Designing a minibinder for a bacterial multi-ubiquitin domain-containing protein

Target sequence: MTDTEDERREIAELKHDAAELERDIEELEELIDLEEQAKAGQKPKKAKKYRLRIDKEKKVVEVHQMTGTQILALVNKAPDKYLLSMKVHGAGFQPVAPDQVVVFHVDHVERFQTLALDPSEG

Starting binder sequence: SIEERLKWLRNFLEYIRKEIRKLRRDIEAGKDKNVLMKEFLGLFKSYEMAKKALDKLVSKSEEARELAKEFEEVKKEAEEVEAMLRAGQ

Computed backbone of the complex, before any changes:
Amino acid sequence: MTDTEDERREIAELKHDAAELERDIEELEELIDLEEQAKAGQKPKKAKKYRLRIDKEKKVVEVHQMTGTQILALVNKAPDKYLLSMKVHGAGFQPVAPDQVVVFHVDHVERFQTLALDPSEG
Amino acid sequence: SIEERLKWLRNFLEYIRKEIRKLRRDIEAGKDKNVLMKEFLGLFKSYEMAKKALDKLVSKSEEARELAKEFEEVKKEAEEVEAMLRAGQ
């Protein structure tokens, strides 16, 4: 039963079928869009890549977790000049501190938003 | 807009308030104070950053001044929780 999970969905992605490491890993999606996953009511799961929405931009990353500082860096924003928040599915927006780690296959993240500390910068 | 910034800051404060109250409950339940202190410090750093952003708006908006009063209430709650975390250290 579990044996059929891997082959049908992953043929298109070379890395999904690769290597002995895959034996220990559940079938991995190649890419998960966090906003789409959350809005579909799907539980967070592991993937090779994640698409994050940060304000109006979308960024693809190949890591499973990032700090608030690293997330802001994706959109070229300094952590001492911008606040970061994330919308969690089933909840509202909550702050992400600069050194706080967001884990994409655990935290049910829908999207991120930023706010400049100085309103003259937007 | 100022309205959007204030909505953002109010949502931030609401979350922080809920987390401060959860920390109080966790302390009373006897959870590890070293772990809770780390959570508190991160949470309060977020509070301070949000307060800096709010302070730039208080001269421009009555709603910002009203929100500042709510920030002060949450600050007092946070100070009480910090005192509880430091007690018996």

Every structure here is computed, and every verdict on binding is a prediction drawn from a modelled interface, not a measurement.

Mutant 1. What does Asn11→Glu, in the binder's first helix, do to the starting design? Result: It is expected to make little difference. Asn11 has no steady contact with the target, and the glutamate only grazes the target's Phe93. The position seems to lie at the rim of the interface, where an added negative charge has little to gain or disturb. The starting design remains the best design so far.

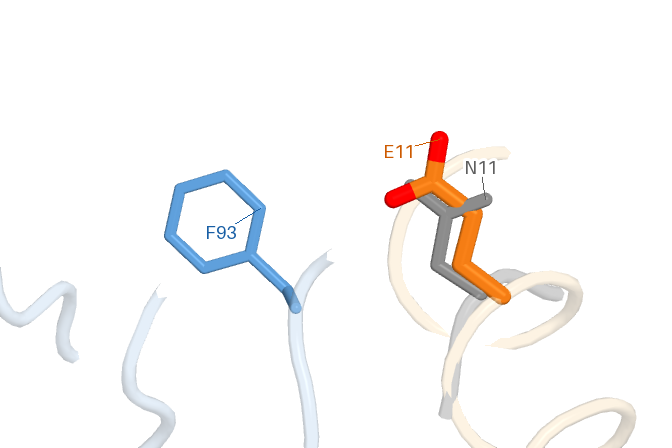
Asn11→Glu beside the target's Phe93, with the old side chain in gray, the new one in orange and target residues in blue. Throughout, dashed lines are the polar contacts of just the one model drawn; the description keeps to bonds found in a majority of the models.

Mutant 2. How does the starting design fare with Tyr15→Phe, one turn further along that helix? Result: The mutation is expected to hurt. Tyr15 hydrogen-bonds to the target's Gln94 and rests against Gln94 and Pro95, whereas the mutant cannot be placed on the target with confidence. Phenylalanine keeps the ring but lacks the hydroxyl, so the loss of that polar group is the likely cause. Tyr15 stays.

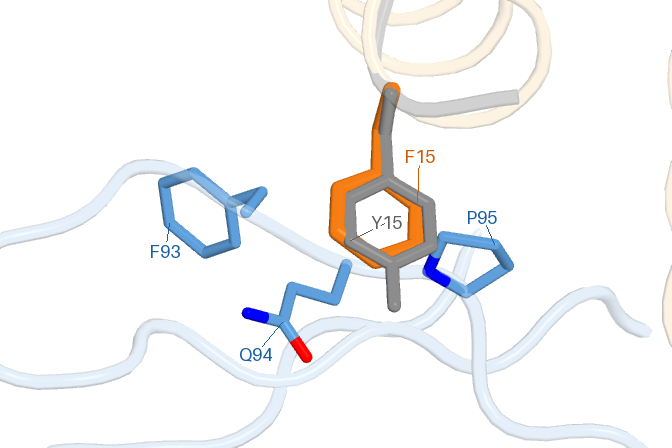
Tyr15→Phe with the target's Phe93, Gln94 and Pro95.

Mutant 3. What follows from Arg5→Leu, near the start of the first helix? Result: This is expected to hurt a great deal. Arg5 lies against the target's Leu115 and Pro119 and hydrogen-bonds to the backbone of Ala116. With leucine, no reliable binding arrangement emerges. Leucine could suit the nonpolar neighbors, but it is shorter and its side chain cannot donate a hydrogen bond, which suggests that hydrophobic contact alone is not enough here. The mutation is dropped.

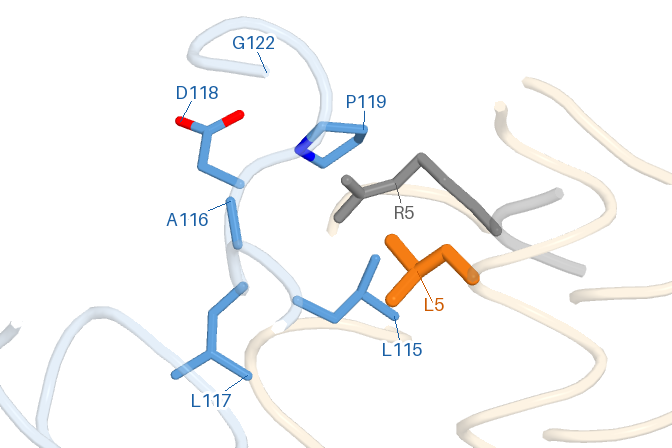
Arg5→Leu with the target's Leu115 through Pro119.

Mutant 4. What is the effect of Phe12→Asn, in the middle of the first helix? Result: It is expected to help greatly. Phe12 packs against the target's Pro95, and asparagine keeps that contact while adding a hydrogen bond to the target's Ser85. Elsewhere, the binder's Leu9 stops packing against the target's Leu115, and its Leu57 against Pro119. A small amide probably suits the neighboring serine hydroxyl better than a bulky ring does, and may let the helix settle differently. This mutant becomes the best design so far.

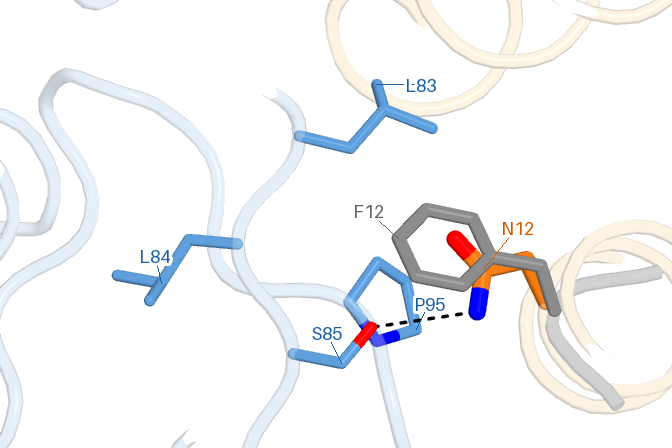
Phe12→Asn with the target's Leu83, Leu84, Ser85 and Pro95.

Mutant 5. With Asn12 carried forward, what does Met49→Arg do in the second helix? Result: Expect it to hurt. Met49 sits against the target's Leu83 and Pro98. Arginine retains those contacts and adds hydrogen bonds to the backbone of the target's Pro79 and Tyr82, so the contacts alone do not explain the setback. One possibility is that drawing a charged group out of water beside this nonpolar patch costs more than the new bonds repay. Met49 is kept.

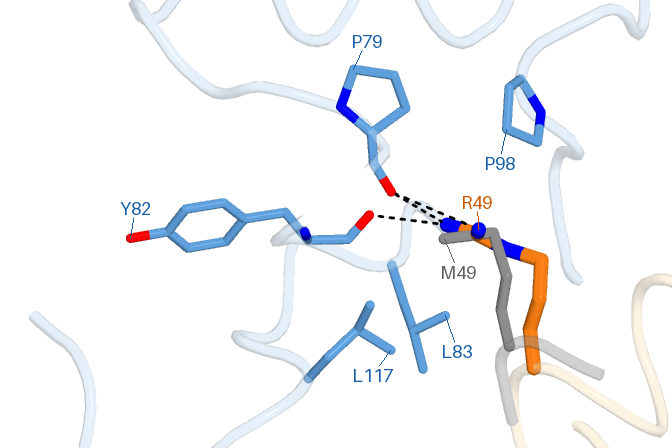
Met49→Arg with the target's Pro79, Tyr82, Leu83 and Pro98.

Mutant 6. How does Tyr15→Phe fare in the design that carries Asn12? Result: Once more it is expected to hurt. This time the modelled ring still lies against the target's Gln94 and Pro95, and the binder's Leu57 regains its packing against Pro119, but the hydrogen bond to Gln94 is gone. Since the packing survives, this comparison points more directly to the tyrosine hydroxyl as the useful feature. The best design so far is unchanged.

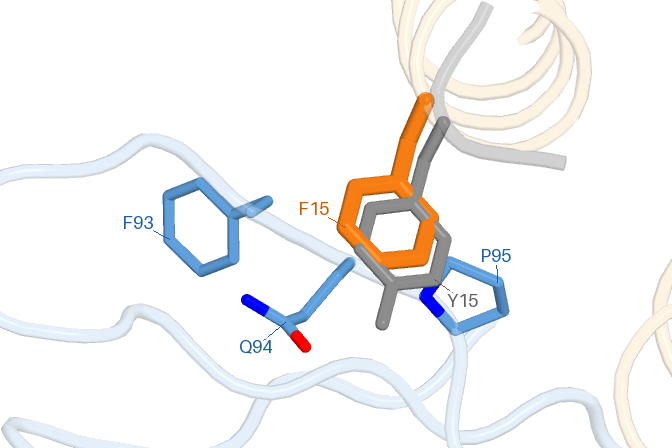
Tyr15→Phe in the Asn12 design, with the target's Phe93, Gln94 and Pro95.

Mutant 7. What happens with Arg5→Lys in the first helix? Result: Predicted binding is hurt badly. Arginine's contacts with the target's Leu115, Pro119 and Ala116 backbone give way to a complex whose arrangement is uncertain. Lysine keeps the positive charge, so charge alone does not appear to suffice. Arginine reaches further and ends in a flat guanidinium group with several hydrogen-bond donors, a geometry that lysine's amine probably cannot reproduce. Arg5 stays.

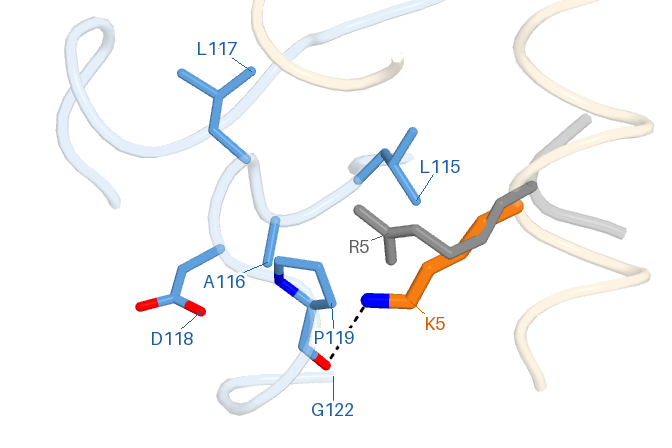
Arg5→Lys with the target's Leu115 through Pro119.

Mutant 8. How does the best design so far respond to Ser46→Thr, in the second helix? Result: The mutation is expected to hurt severely. Ser46 sits against the target's Pro95, while the threonine mutant has no dependable placement on the target. Threonine keeps the hydroxyl and adds only a methyl group, but that branch lies right next to the backbone. The likely reading is that there is very little spare room where this helix meets the proline. Serine is retained.

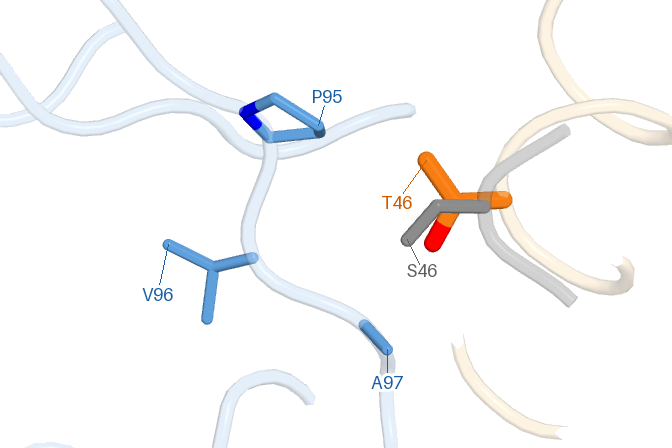
Ser46→Thr with the target's Pro95, Val96 and Ala97.

Mutant 9. What comes of Arg5→Pro, in the opening turns of the first helix? Result: It is expected to hurt heavily, and the mutant is discarded. How this binder would sit on the target is left unresolved. Proline can neither stretch along the target's Leu115 and Pro119 as arginine does nor donate a hydrogen bond to the Ala116 backbone. It may also disturb the helix, although the leucine and lysine results suggest that losing arginine is explanation enough.

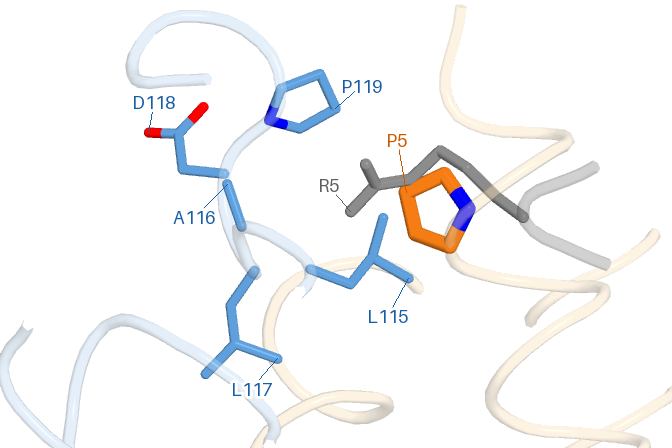
Arg5→Pro with the target's Leu115 through Pro119.

Mutant 10. What does Trp8→Glu do, one turn along from Arg5? Result: This mutation is expected to hurt a great deal. Trp8 spreads across the target's Leu83, Ser85, Gln113, Thr114 and Leu115, all in β-strands, and with glutamate the modelled complex becomes unreliable. The broad indole ring plausibly anchors the binder by covering this surface. Glutamate is much smaller and would bring a negative charge up to the leucines. Trp8 stays.

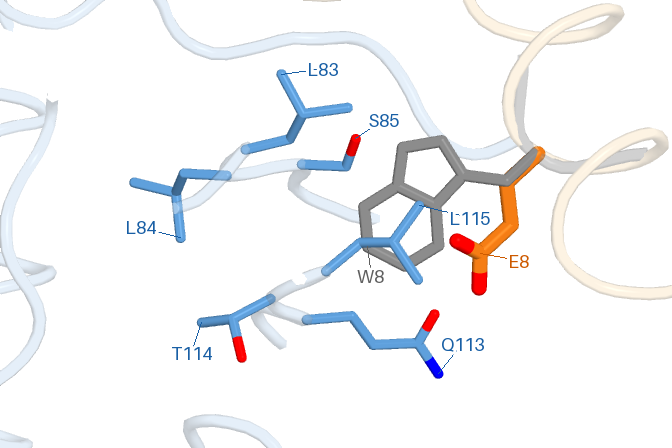
Trp8→Glu, with the two designs superimposed, beside the target's Leu83 through Ser85 and Gln113 through Leu115.

Mutant 11. What is the outcome of Ala53→Pro, in the second helix? Result: It is expected to hurt sharply. Alanine and proline both pack against the target's Leu117, so the contacts offer no explanation. The cause may lie within the binder. Alanine is compact and fits a helix well, whereas proline lacks the backbone NH that a helix needs and its ring crowds the preceding turn. The mutation is not kept.

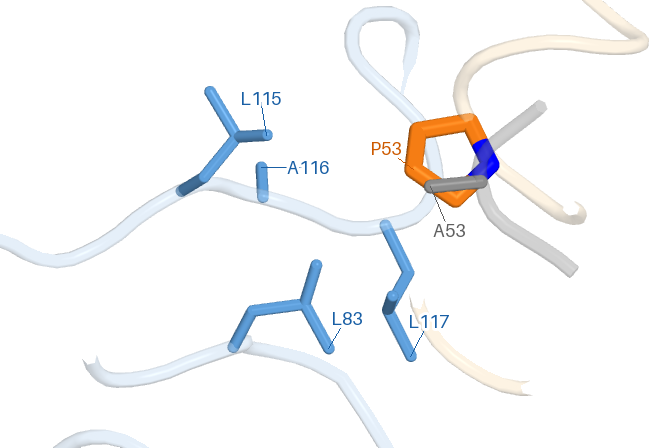
Ala53→Pro with the target's Leu83, Leu115, Ala116 and Leu117.

Mutant 12. How does the first helix take Arg5→Phe? Result: Phenylalanine is expected to hurt greatly, so Arg5 remains. The mutant yields no trustworthy model of the complex. An aromatic ring might lie against the target's Leu115 and Pro119, but it has no donor for the Ala116 backbone. Taken with leucine, lysine and proline, this suggests that the site needs arginine's combination of length, packing and hydrogen-bonding geometry.

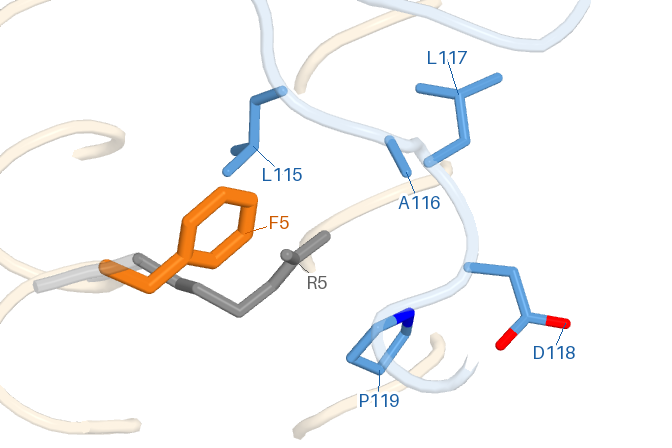
Arg5→Phe, with the two designs superimposed, beside the target's Leu115 through Pro119.

Mutant 13. What does Gly42→Asn do in the second helix? Result: It is expected to help a great deal. Gly42 only brushes the target's Ala97, while asparagine packs against both Ala97 and Gln100 in a target loop. The new side chain appears to fill space that glycine leaves empty, with an amide suited to these fairly polar surroundings. Replacing a flexible glycine may also steady the helix. This mutant, carrying Asn12 and Asn42, becomes the best design so far.

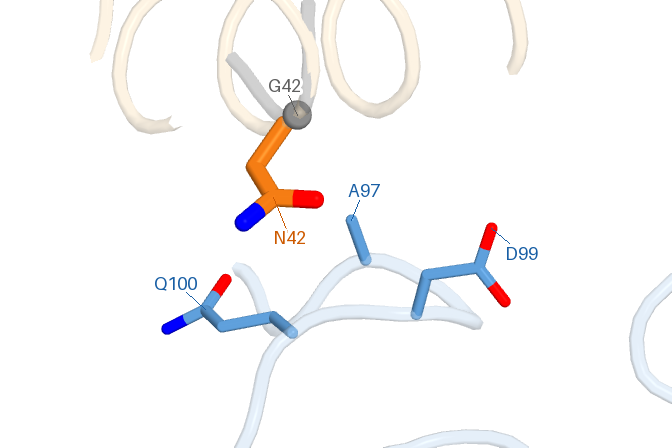
Gly42→Asn with the target's Ala97, Asp99 and Gln100.

Mutant 14. With both asparagines in place, what follows from Leu57→Phe, toward the end of the second helix? Result: The mutation is expected to hurt badly. Leu57 makes only glancing contact with the target's Pro119, and phenylalanine packs against it more fully. That apparent gain leaves the outcome unexplained. The larger ring might crowd the binder's own helices or shift their fit on the target, but this is conjecture. Leu57 stays.

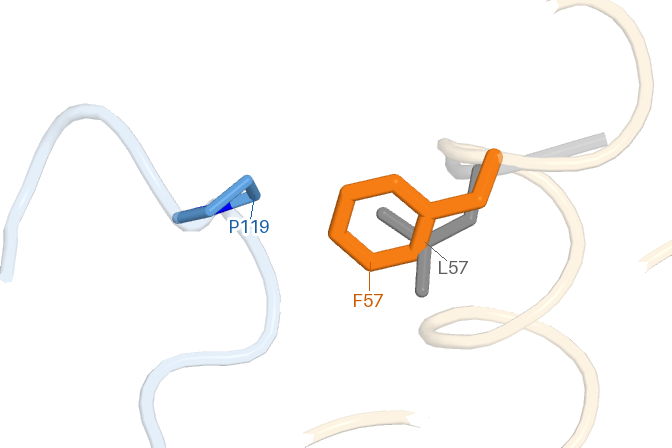
Leu57→Phe with the target's Pro119.

Mutant 15. What is the effect of Ser46→Met, one turn from Asn42? Result: Expect it to hurt severely. Methionine keeps serine's contact with the target's Pro95 and extends to Ala97. However, the binder's Asn42 no longer packs against the target's Gln100, and its Lys45 comes away from Ala97. The longer side chain seems to gain its own contact at its neighbors' expense. As with threonine, the inference is that this position needs to stay small, and Ser46 is kept.

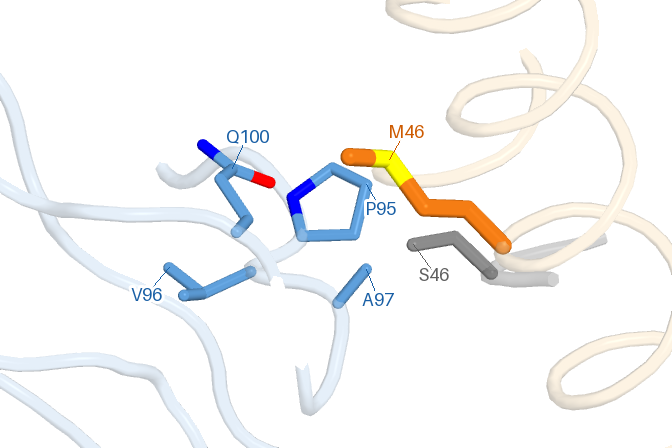
Ser46→Met with the target's Pro95, Val96, Ala97 and Gln100.

Mutant 16. How does the second helix take Ala53→Met? Result: This is expected to hurt heavily. Ala53 nestles against the target's Leu117, but the mutant binder sits differently on the target, with methionine only skimming Leu83 and Leu115. The long side chain probably cannot fit where alanine's methyl group does. Together with the proline result, this points to a need for a small residue that is comfortable in a helix. The mutation is dropped.

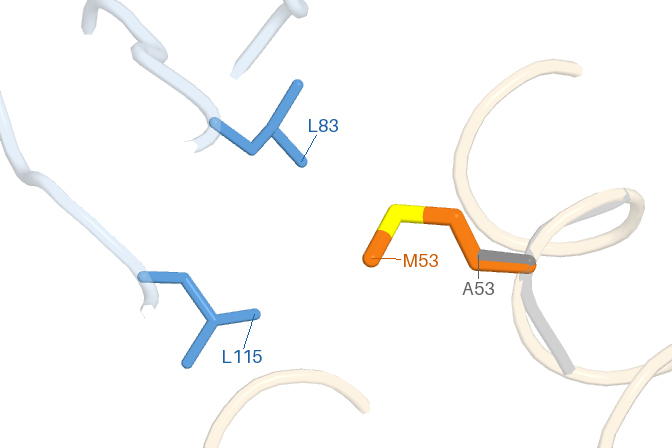
Ala53→Met, with the two binders superimposed, beside the target's Leu83 and Leu115.

The best design overall is mutant 13, which carries Phe12→Asn and Gly42→Asn. It is predicted to bind far better than the starting design, and its interface is modelled with confidence.

Final binder sequence: SIEERLKWLRNNLEYIRKEIRKLRRDIEAGKDKNVLMKEFLNLFKSYEMAKKALDKLVSKSEEARELAKEFEEVKKEAEEVEAMLRAGQ

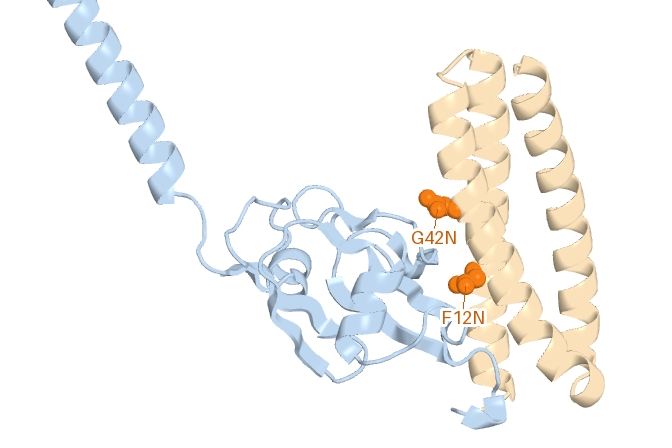
The whole final complex, with the target in pale blue, the binder in pale orange and the side chains that differ from the start as orange spheres.

What does this target want from a binder? On the first helix, the predictions favor arginine at position 5, which in the final design packs against the target's Leu115 and Pro119 and hydrogen-bonds to the backbone of Ala116 and Leu117. They favor tryptophan's broad ring at position 8, over the strands bearing Leu83 and Leu115, and tyrosine at position 15, whose hydroxyl can bond to Gln94. At position 12 they prefer a small amide to an aromatic ring. Asn12 rests against the target's Pro95, as does the binder's Ile16, but its hydrogen bond to Ser85 does not appear in the final model, so that bond may not be the whole reason for its benefit.

On the second helix, the predictions favor asparagine over glycine at position 42, against the target's Ala97 and Gln100, and nonpolar methionine at position 49, against Leu83 and Pro98. They favor small residues where the helix comes close to the target: serine at position 46 against Pro95, and alanine at position 53 against Leu117. The binder's Lys45 packs against Ala97 and Pro98, and its Lys56 against Pro119, though neither lysine is tested by mutation. Position 11 tolerates either asparagine or glutamate.

The predictions argue against replacing Arg5, even with lysine, removing the Tyr15 hydroxyl, putting a charge at position 8 or 49, adding bulk at position 46, 53 or 57, and placing proline in the contacting helices. Extra contacts are not enough on their own, since Arg49, Met46 and Phe57 each add some and are all expected to hurt.